Side-chain swaps in an antibody Fv directed at a polyketide cyclase/dehydrase

The target is a polyketide cyclase/dehydrase from Alteromonadaceae, with the sequence: MNALSAGLVPAMVISLSAHAEVKGIGEYGFIIENRVQVATSPEVSWSALVNDVGKWWPGDHSWFGKAENFSIAASAGGCFCEISGENQVQHMQVEVVQPPGLLRMTGGLGPLQSMGLYGALDWKLSGTDTGTEIVLTYKVHGFNPEGFKELAPIVDHVQGLQLGGLKDYLSADGPTK

The starting Fv, numbered sequentially along each of VH and VL, is: VH: EVKLLESGPGLVAPSESLSITCTISGFSSTDGDVSWIRQPPGKGLEWLGVIKEFGGTYFNSLFKSRLSITRDNSKSQVFLEMDSLQTDDTAMYYCAKSLLSPIIGYWGQGTSVTVSS VL: EIVMTQSPKFMSTSIGDRVNITCKATQNVEKWLTWYQQKPGQSPQALIFLAKYRATGVPARFTGSGSGTDFTLTINNVKSEDLADYFCLQESKYPLTFGSGTKLEIK

Predicted starting complex, target first:
Amino acid sequence: MNALSAGLVPAMVISLSAHAEVKGIGEYGFIIENRVQVATSPEVSWSALVNDVGKWWPGDHSWFGKAENFSIAASAGGCFCEISGENQVQHMQVEVVQPPGLLRMTGGLGPLQSMGLYGALDWKLSGTDTGTEIVLTYKVHGFNPEGFKELAPIVDHVQGLQLGGLKDYLSADGPTK
Amino acid sequence: EVKLLESGPGLVAPSESLSITCTISGFSSTDGDVSWIRQPPGKGLEWLGVIKEFGGTYFNSLFKSRLSITRDNSKSQVFLEMDSLQTDDTAMYYCAKSLLSPIIGYWGQGTSVTVSS
Amino acid sequence: EIVMTQSPKFMSTSIGDRVNITCKATQNVEKWLTWYQQKPGQSPQALIFLAKYRATGVPARFTGSGSGTDFTLTINNVKSEDLADYFCLQESKYPLTFGSGTKLEIK
Repeated sequence: MNALSAGLVPAMVISLSAHAEVKGIGEYGFIIENRVQVATSPEVSWSALVNDVGKWWPGDHSWFGKAENFSIAASAGGCFCEISGENQVQHMQVEVVQPPGLLRMTGGLGPLQSMGLYGALDWKLSGTDTGTEIVLTYKVHGFNPEGFKELAPIVDHVQGLQLGGLKDYLSADGPTK
Repeated sequence: EVKLLESGPGLVAPSESLSITCTISGFSSTDGDVSWIRQPPGKGLEWLGVIKEFGGTYFNSLFKSRLSITRDNSKSQVFLEMDSLQTDDTAMYYCAKSLLSPIIGYWGQGTSVTVSS
Repeated sequence: EIVMTQSPKFMSTSIGDRVNITCKATQNVEKWLTWYQQKPGQSPQALIFLAKYRATGVPARFTGSGSGTDFTLTINNVKSEDLADYFCLQESKYPLTFGSGTKLEIK
């Protein structure tokens, strides 16, 4: 009888941001992982990570209110610091620098510091056919009387925001190529 | 167990100022963010603002010119100041502490504030 | 500012039923959404955070789903103690904003 339907242009699917995953939760800690794909080379991505943190860190996830207060001294023993006037915090200490592929820092990032929690945070950059895969892994340990069941997924998603900030920076008017 | 207790004036005359103290006890009473939220009688929840662990603040734009939030970690206290109250500022006022920033997880019992002459 | 539209405003249900409450955001809030329960005469208490994780002590019959702009709180096997107001809160961007609330009544 009747009724023809014209074929339609498929809807454009917007890519999801960082893939966040709680890898494990134990009595004395947790492991989380966040990953993104970016179109920039490992070298450009590395430079943005270590030199431009003040331009991509989420400003409302800072102690002193401004992303520009953040810096990374990318050398063994260096500081991942936030400084505003006399007020200073070392968020993490840099332990391993292997450009352009590995930055390892240790400490309790953000609110984890005052909770007495500590861990190793790895930024791993790997070349791909289309750019770079960036994998952020945090292995956290310590004592929390309320456990880690609620804490781990929150930390995982906050790290996704931080990694997403870097991804967005690299996708827009980011560093010079 | 984290507990929060609000203490306020109860009754405030129109055009006057409101001061509410949030006292926090339990493990980790001095860390985390503290938000202020209000609930007018029979109505929904209205977020007023937050003070972050180390003193940064953010406010609801509707109230920003009238609000001040401060904290004294030596006493485990957070303070809400609100100026120029009118009758539509009558509400239950809550302080609430983050589970982990920015997620609000622990609520006080609230304190009732009535703005009336 | 991100507006959270919550529905329904009122719901009357029977013990044992399944209830869905929705929140829609005017902007992408990713997974930064928390559900609160406020029983009569009480302050709110967290039920579900990050759209899907139950807070400590919350029964498994409460589940959360969604991401981006569309979120659902599901209450399976409703019990008499579930009589309450329910609110969502987006925590993606300051200012934080609540949904308008859903009053759940039990027949």

All structures and binding effects described here are computed estimates that only experiment could confirm.

The first trial makes the swap VH L99→F in CDR-H3, where the leucine lies against target E150 and I154. Were the binder to take it on, the predicted result would be about the same binding. Phenylalanine touches the same pair, but the pose shifts: VH V2 meets target E146 and VL F49 meets target P153, while VH Y106 loses its hydrogen bond to E146 and VL Y94 leaves target D60. Gains and losses may cancel. The starting design remains the parent, the best design so far, on which the next trial builds.

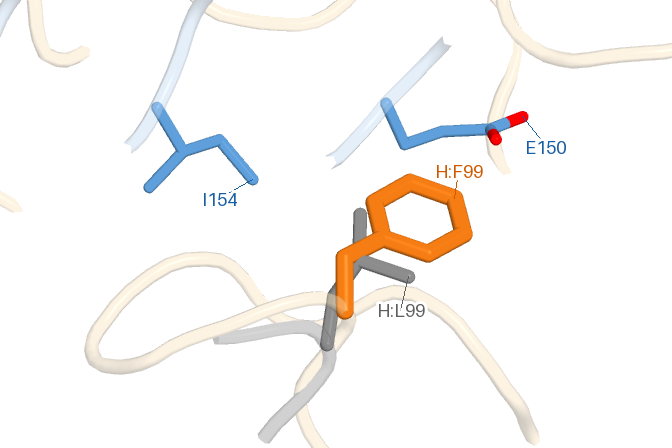
VH L99→F is shown beside target E150 and I154, with the old side chain gray, the new one orange and target residues blue. The close-ups each come from a single predicted structure, whose polar contacts are dashed; the discussion ignores those that don't recur across predictions.

The second trial is VH S101→G + VL F49→M. The serine grazes target I154 and V158, and the framework phenylalanine rests on target E150 and I154. With both swaps in place, the binder is predicted to underperform the parent by a wide margin. No reliable pose emerges, so contacts cannot explain the loss. A floppier CDR-H3 or the missing aromatic ring could be responsible.

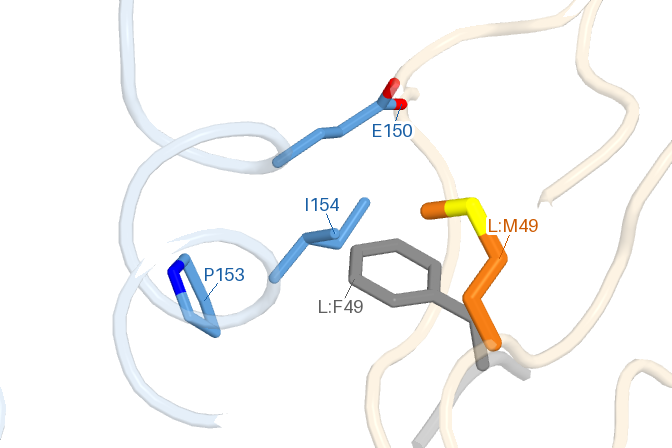
VL F49→M is shown with target E150, P153 and I154.

In CDR-L1, VL E30→V + VL W32→T replaces a glutamate that brushes target S17 and L161 and a tryptophan that covers target H157, V158 and L161. The change hurts predicted binding. Valine packs against H157 and L161, while threonine keeps only H157, adding a hydrogen bond to it. Elsewhere, VH E53 loses its bond to target S114. Two small side chains probably cover this helical surface less well than one broad indole.

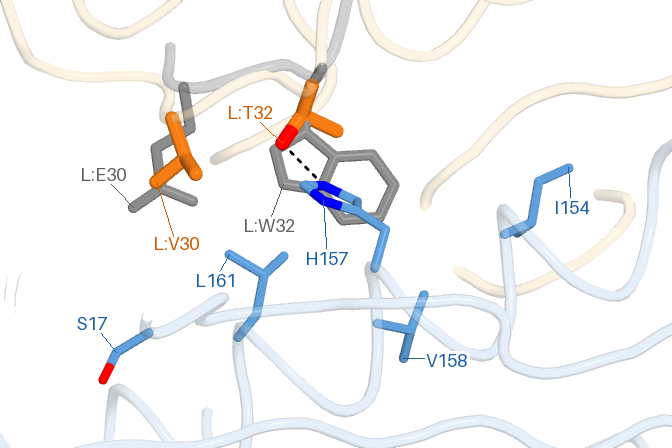
VL E30→V + VL W32→T appears with target S17, H157, V158 and L161.

VH F54→Y + VH Y106→W alters a CDR-H2 ring lying on target W63 and a CDR-H3 tyrosine hydrogen-bonded to target E146. The modelled effect is a looser hold on the target. The new tyrosine stays on W63, but the tryptophan only skims E146, and VL contacts with target P153 and D60 disappear. The lost hydrogen bond may contribute, although the first trial gives it up at no net cost.

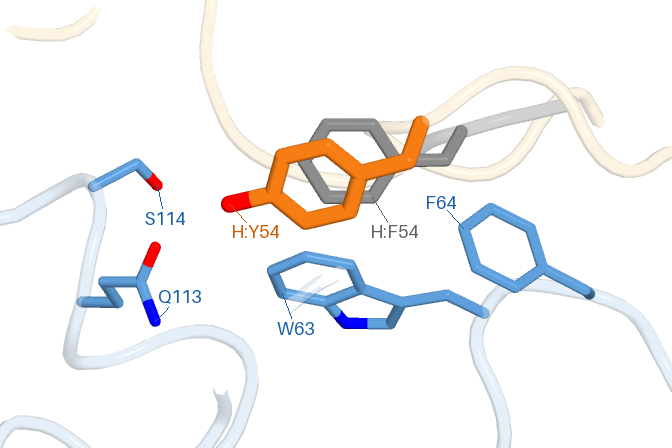
VH F54→Y is drawn near target W63, F64 and S114.

VL L50→W enlarges a CDR-L2 leucine nestled among target P153, I154 and H157. The variant complex is predicted to bind far less tightly than that of the parent. It yields no trustworthy pose to inspect, but because the swap stands alone, a reasonable inference is that the site has no room for an indole.

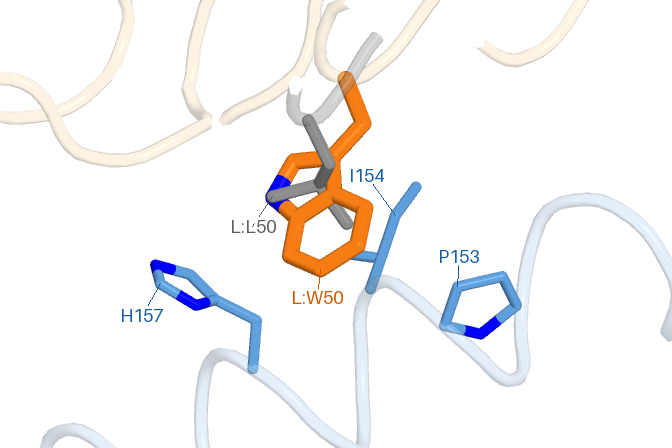
VL L50→W is shown among target P153, I154 and H157.

VH F27→R + VL L50→V shortens that same leucine and replaces a CDR-H1 phenylalanine resting on target P145. Were the binder to adopt the pair, the expected result would be weaker binding. Arginine keeps P145 and forms a salt bridge with target E146, but VH Y106 loses its bond to that glutamate. Valine holds target I154 and H157 without reaching P153. The salt bridge may merely replace another polar contact while the packing thins.

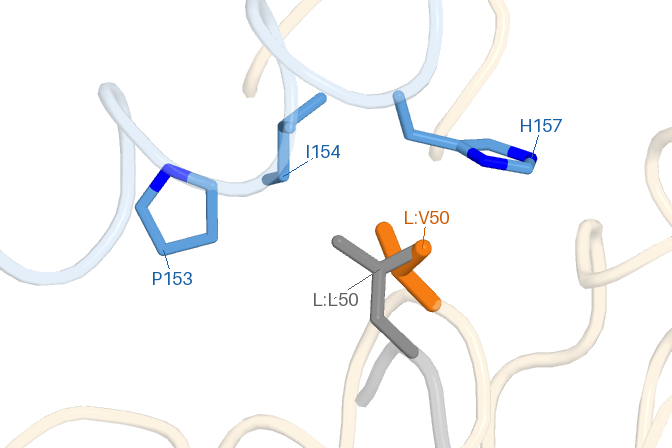
VL L50→V appears beside target P153, I154 and H157.

VH F54→M + VL F49→K removes two rings, the first from target W63 and the second from target E150 and I154. With these swaps in place, the binder is computed to underperform the parent. Methionine touches target W63 and F64, and lysine forms a salt bridge with E150 but gives up I154. A charge pair, which must compete with water, plausibly fails to repay the lost hydrophobic cover.

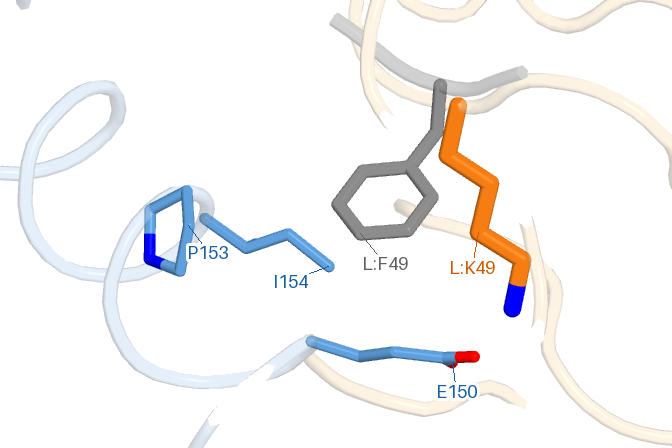
VL F49→K is drawn with target E150, P153 and I154.

In CDR-L2, VL R54→I + VL A55→Y changes an arginine with no lasting target contact and an alanine that just reaches target E150. The change helps predicted binding, and this variant becomes the parent. The isoleucine's backbone hydrogen-bonds to target K149, the tyrosine lies against E150, and VL F49 extends to target P153. The loop seems to settle more closely along the target helix, though neither swap can be credited alone.

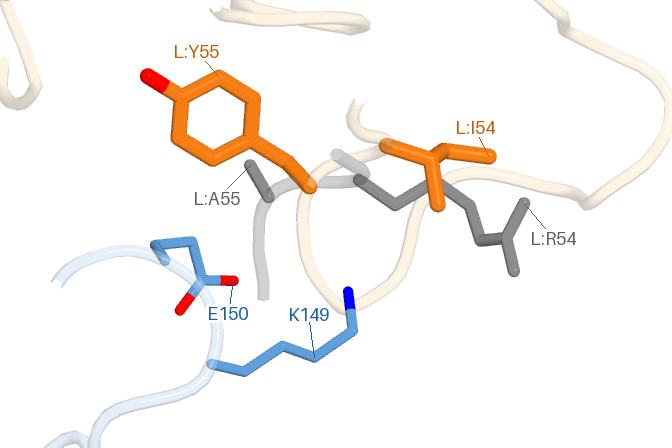
VL R54→I + VL A55→Y is shown with target K149 and E150.

VH I103→V trims one carbon from a CDR-H3 residue that touches target I154. The predicted effect is a tighter hold, and the swap is carried forward. Valine still meets I154, and VH L99 picks up packing against target E150. The smaller side chain may let its neighbours seat better, but the contacts offer only a partial explanation.

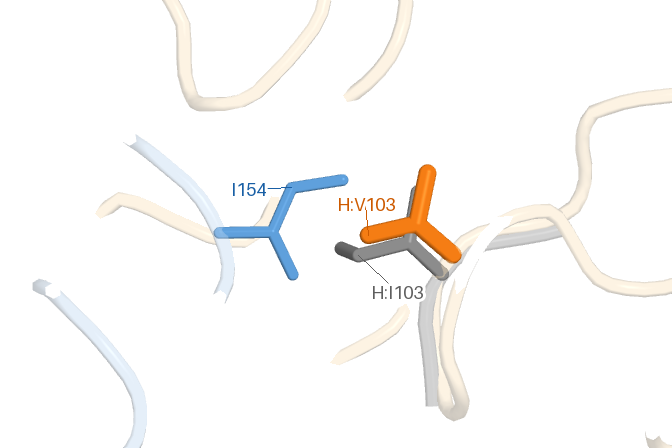
VH I103→V appears next to target I154.

VL I54→L revisits the residue whose backbone bonds to target K149. The resulting complex is expected to bind about as tightly as that of the parent, so isoleucine stays. Leucine preserves the bond, as would be expected of a contact made through the main chain.

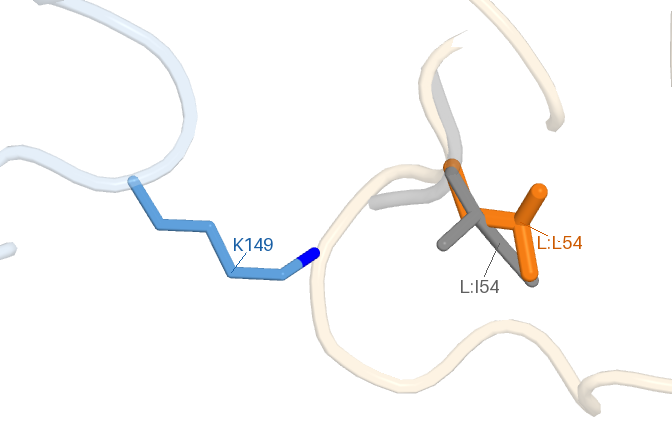
VL I54→L is drawn beside target K149.

VH F54→Y + VH L100→W changes the ring on target W63 and a CDR-H3 leucine set among target P111, L151, I154 and V155. Were the binder to take on both, predicted binding would fall. Tyrosine keeps W63, and tryptophan adds target L109, L112 and V158 but leaves L151. VH D31 gains a hydrogen bond to target S114, while VH L99 and VH Y106 part from target E150 and E146, respectively. The indole may displace the rest of its loop, although VH F54→Y also figures in an earlier loss and could share the blame.

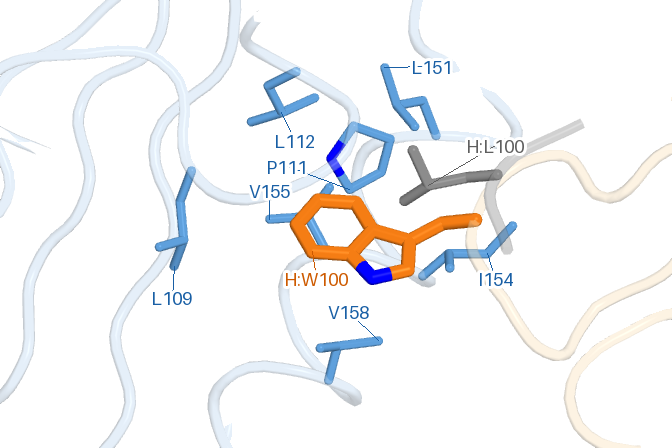
VH L100→W is shown among target L109, P111, L112, L151, I154, V155 and V158.

VH G56→V + VH L100→Y replaces the same leucine, along with a CDR-H2 glycine that makes no persistent target contact. With the pair in place, the binder is predicted to outperform the parent, and both swaps are kept. Tyrosine retains all of the leucine's partners and adds target L112 and V158. Valine settles on target F64 and G65, VH F54 also reaches F64, and VH D31 bonds to target S114. A single ring may fill the hydrophobic pocket without disturbing its neighbours, but the valine's new packing could matter as much.

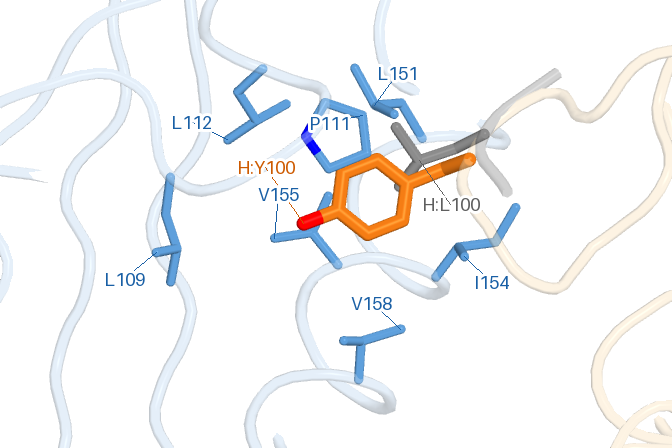
VH L100→Y appears among target P111, L112, L151, I154, V155 and V158.

VH V103→W + VH Y106→N changes the valine on target I154 and the tyrosine that both bonds to and leans on target E146. The change hurts modelled binding. Tryptophan finds no partner beyond I154, asparagine has no stable contact, and the hydrogen bonds to target S114 and K149 are lost. Added bulk at one site and shorter reach at the other probably unsettle the wider interface.

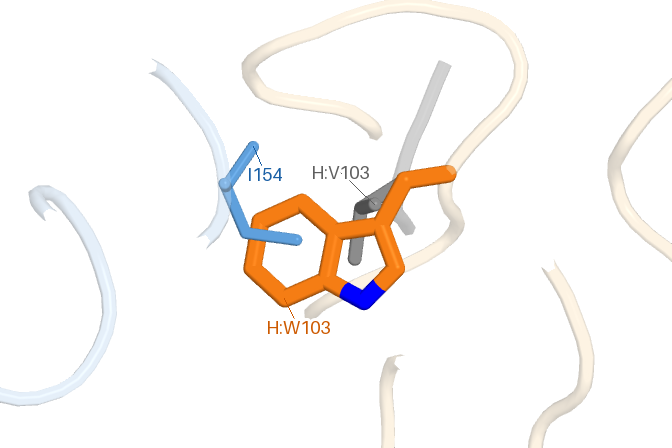
VH V103→W is drawn with target I154.

VH G105→L adds a side chain at a CDR-H3 position that has no regular contact with the target. The computed hold is neither appreciably tighter nor looser, and the parent keeps its glycine. Leucine reaches target E150, but a hydrocarbon laid against a charged residue may be worth little.

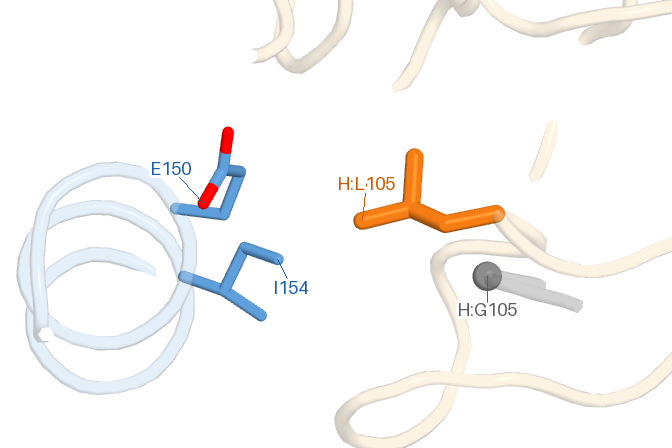
VH G105→L is shown near target E150 and I154.

VH S101→K + VL Y94→W replaces a serine now lightly touching target H61, P111 and V158, and a CDR-L3 tyrosine resting on target D60. The variant complex is predicted to bind less tightly than that of the parent. Lysine bonds to the backbone of D60 and lies along H61, whereas tryptophan scarcely reaches D60. The cost of partly burying a charge, or the weaker VL packing, may outweigh the new bond.

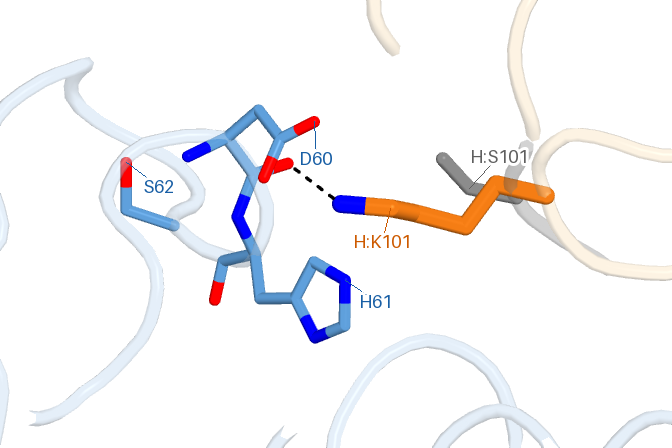
VH S101→K appears beside target D60, H61 and S62.

VL E30→D shortens the CDR-L1 glutamate that brushes target L161. Were the binder to adopt it, the expected result would be essentially no change in binding, and the parent stands. Aspartate packs against target H157 and hydrogen-bonds to it, but VH D31 leaves target S114 and VH F54 leaves target F64. Gains on one side of the interface appear to be offset on the other.

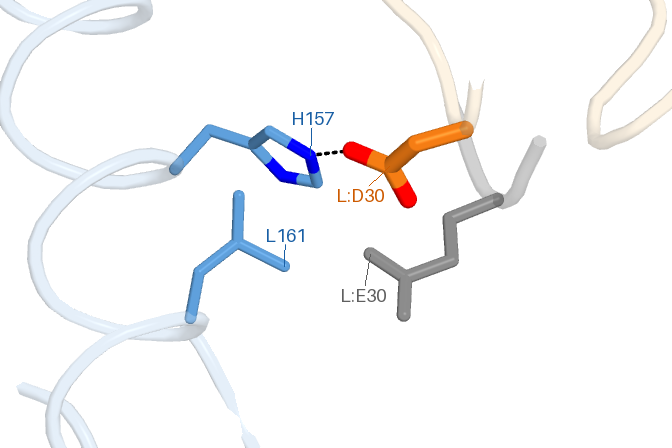
VL E30→D is drawn with target H157 and L161.

VH S101→K + VL Y55→W changes the serine near target H61, P111 and V158 and the tyrosine lying on target E150. With both in place, the binder is predicted to underperform the parent. Lysine makes only glancing contacts, and tryptophan stays on E150. VH Y100 gains a bond to the backbone of target L109, but VH Y106 comes away from target E146. Both variants with this lysine lose ground, which suggests a poor fit, though it is never tested alone.

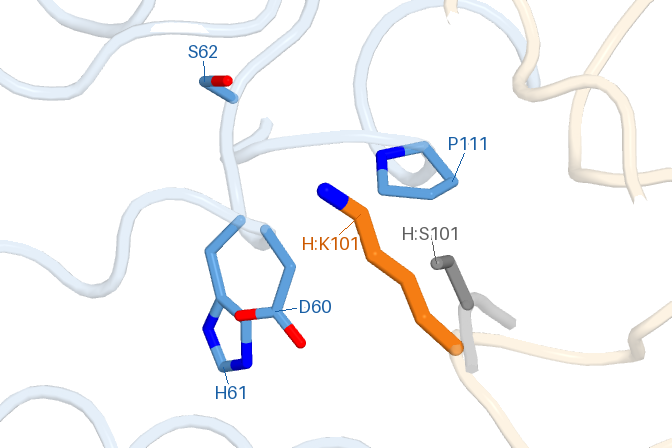
VH S101→K is shown with target D60, H61, S62 and P111.

The best design overall carries VH G56→V + VH L100→Y + VH I103→V + VL R54→I + VL A55→Y. It has a confidently modelled interface and is predicted to bind far better than the starting Fv. Its sequence is: VH: EVKLLESGPGLVAPSESLSITCTISGFSSTDGDVSWIRQPPGKGLEWLGVIKEFGVTYFNSLFKSRLSITRDNSKSQVFLEMDSLQTDDTAMYYCAKSLYSPVIGYWGQGTSVTVSS VL: EIVMTQSPKFMSTSIGDRVNITCKATQNVEKWLTWYQQKPGQSPQALIFLAKYIYTGVPARFTGSGSGTDFTLTINNVKSEDLADYFCLQESKYPLTFGSGTKLEIK

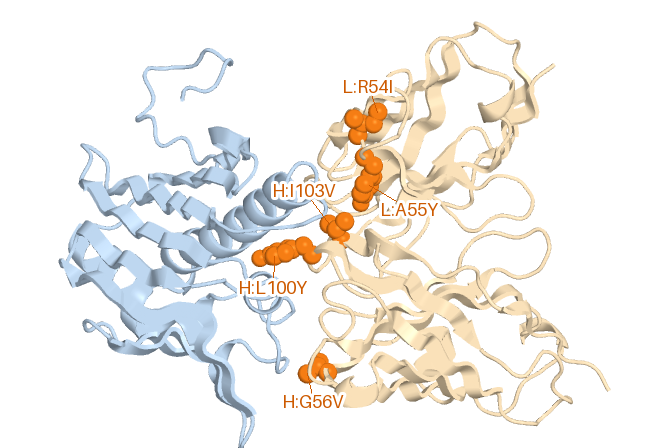
The whole final complex is shown with the target pale blue, the binder pale orange and side chains that differ from the start as orange spheres.

The predictions favor a binder that covers the target's helical face from E150 to V158 with closely fitted hydrophobic side chains. At the centre, VH Y100 also reaches target P111 and L112, while VH L99 and a compact valine at VH 103 rest on target I154. Along the helix, the preferred residues are aromatics at VL 32, 49, 53 and 55 and a medium-sized leucine at VL 50. VH F54 and VH V56 add nonpolar packing on the target loop from W63 to G65. Hydrogen bonds complete the interface, including those from VH D31, VH Y106, the VL I54 backbone and VL T56 to target S114, E146, K149 and E150, respectively.

The predictions argue most clearly against tryptophan at VL 50. Less certainly, since the evidence comes from paired swaps, they disfavor tryptophan at VH 100 or 103, glycine or lysine at VH 101, and replacing VL W32, VL F49 or VH Y106. Neither variant with a new salt bridge improves, so the modelled preference is for added packing that leaves neighbouring contacts intact.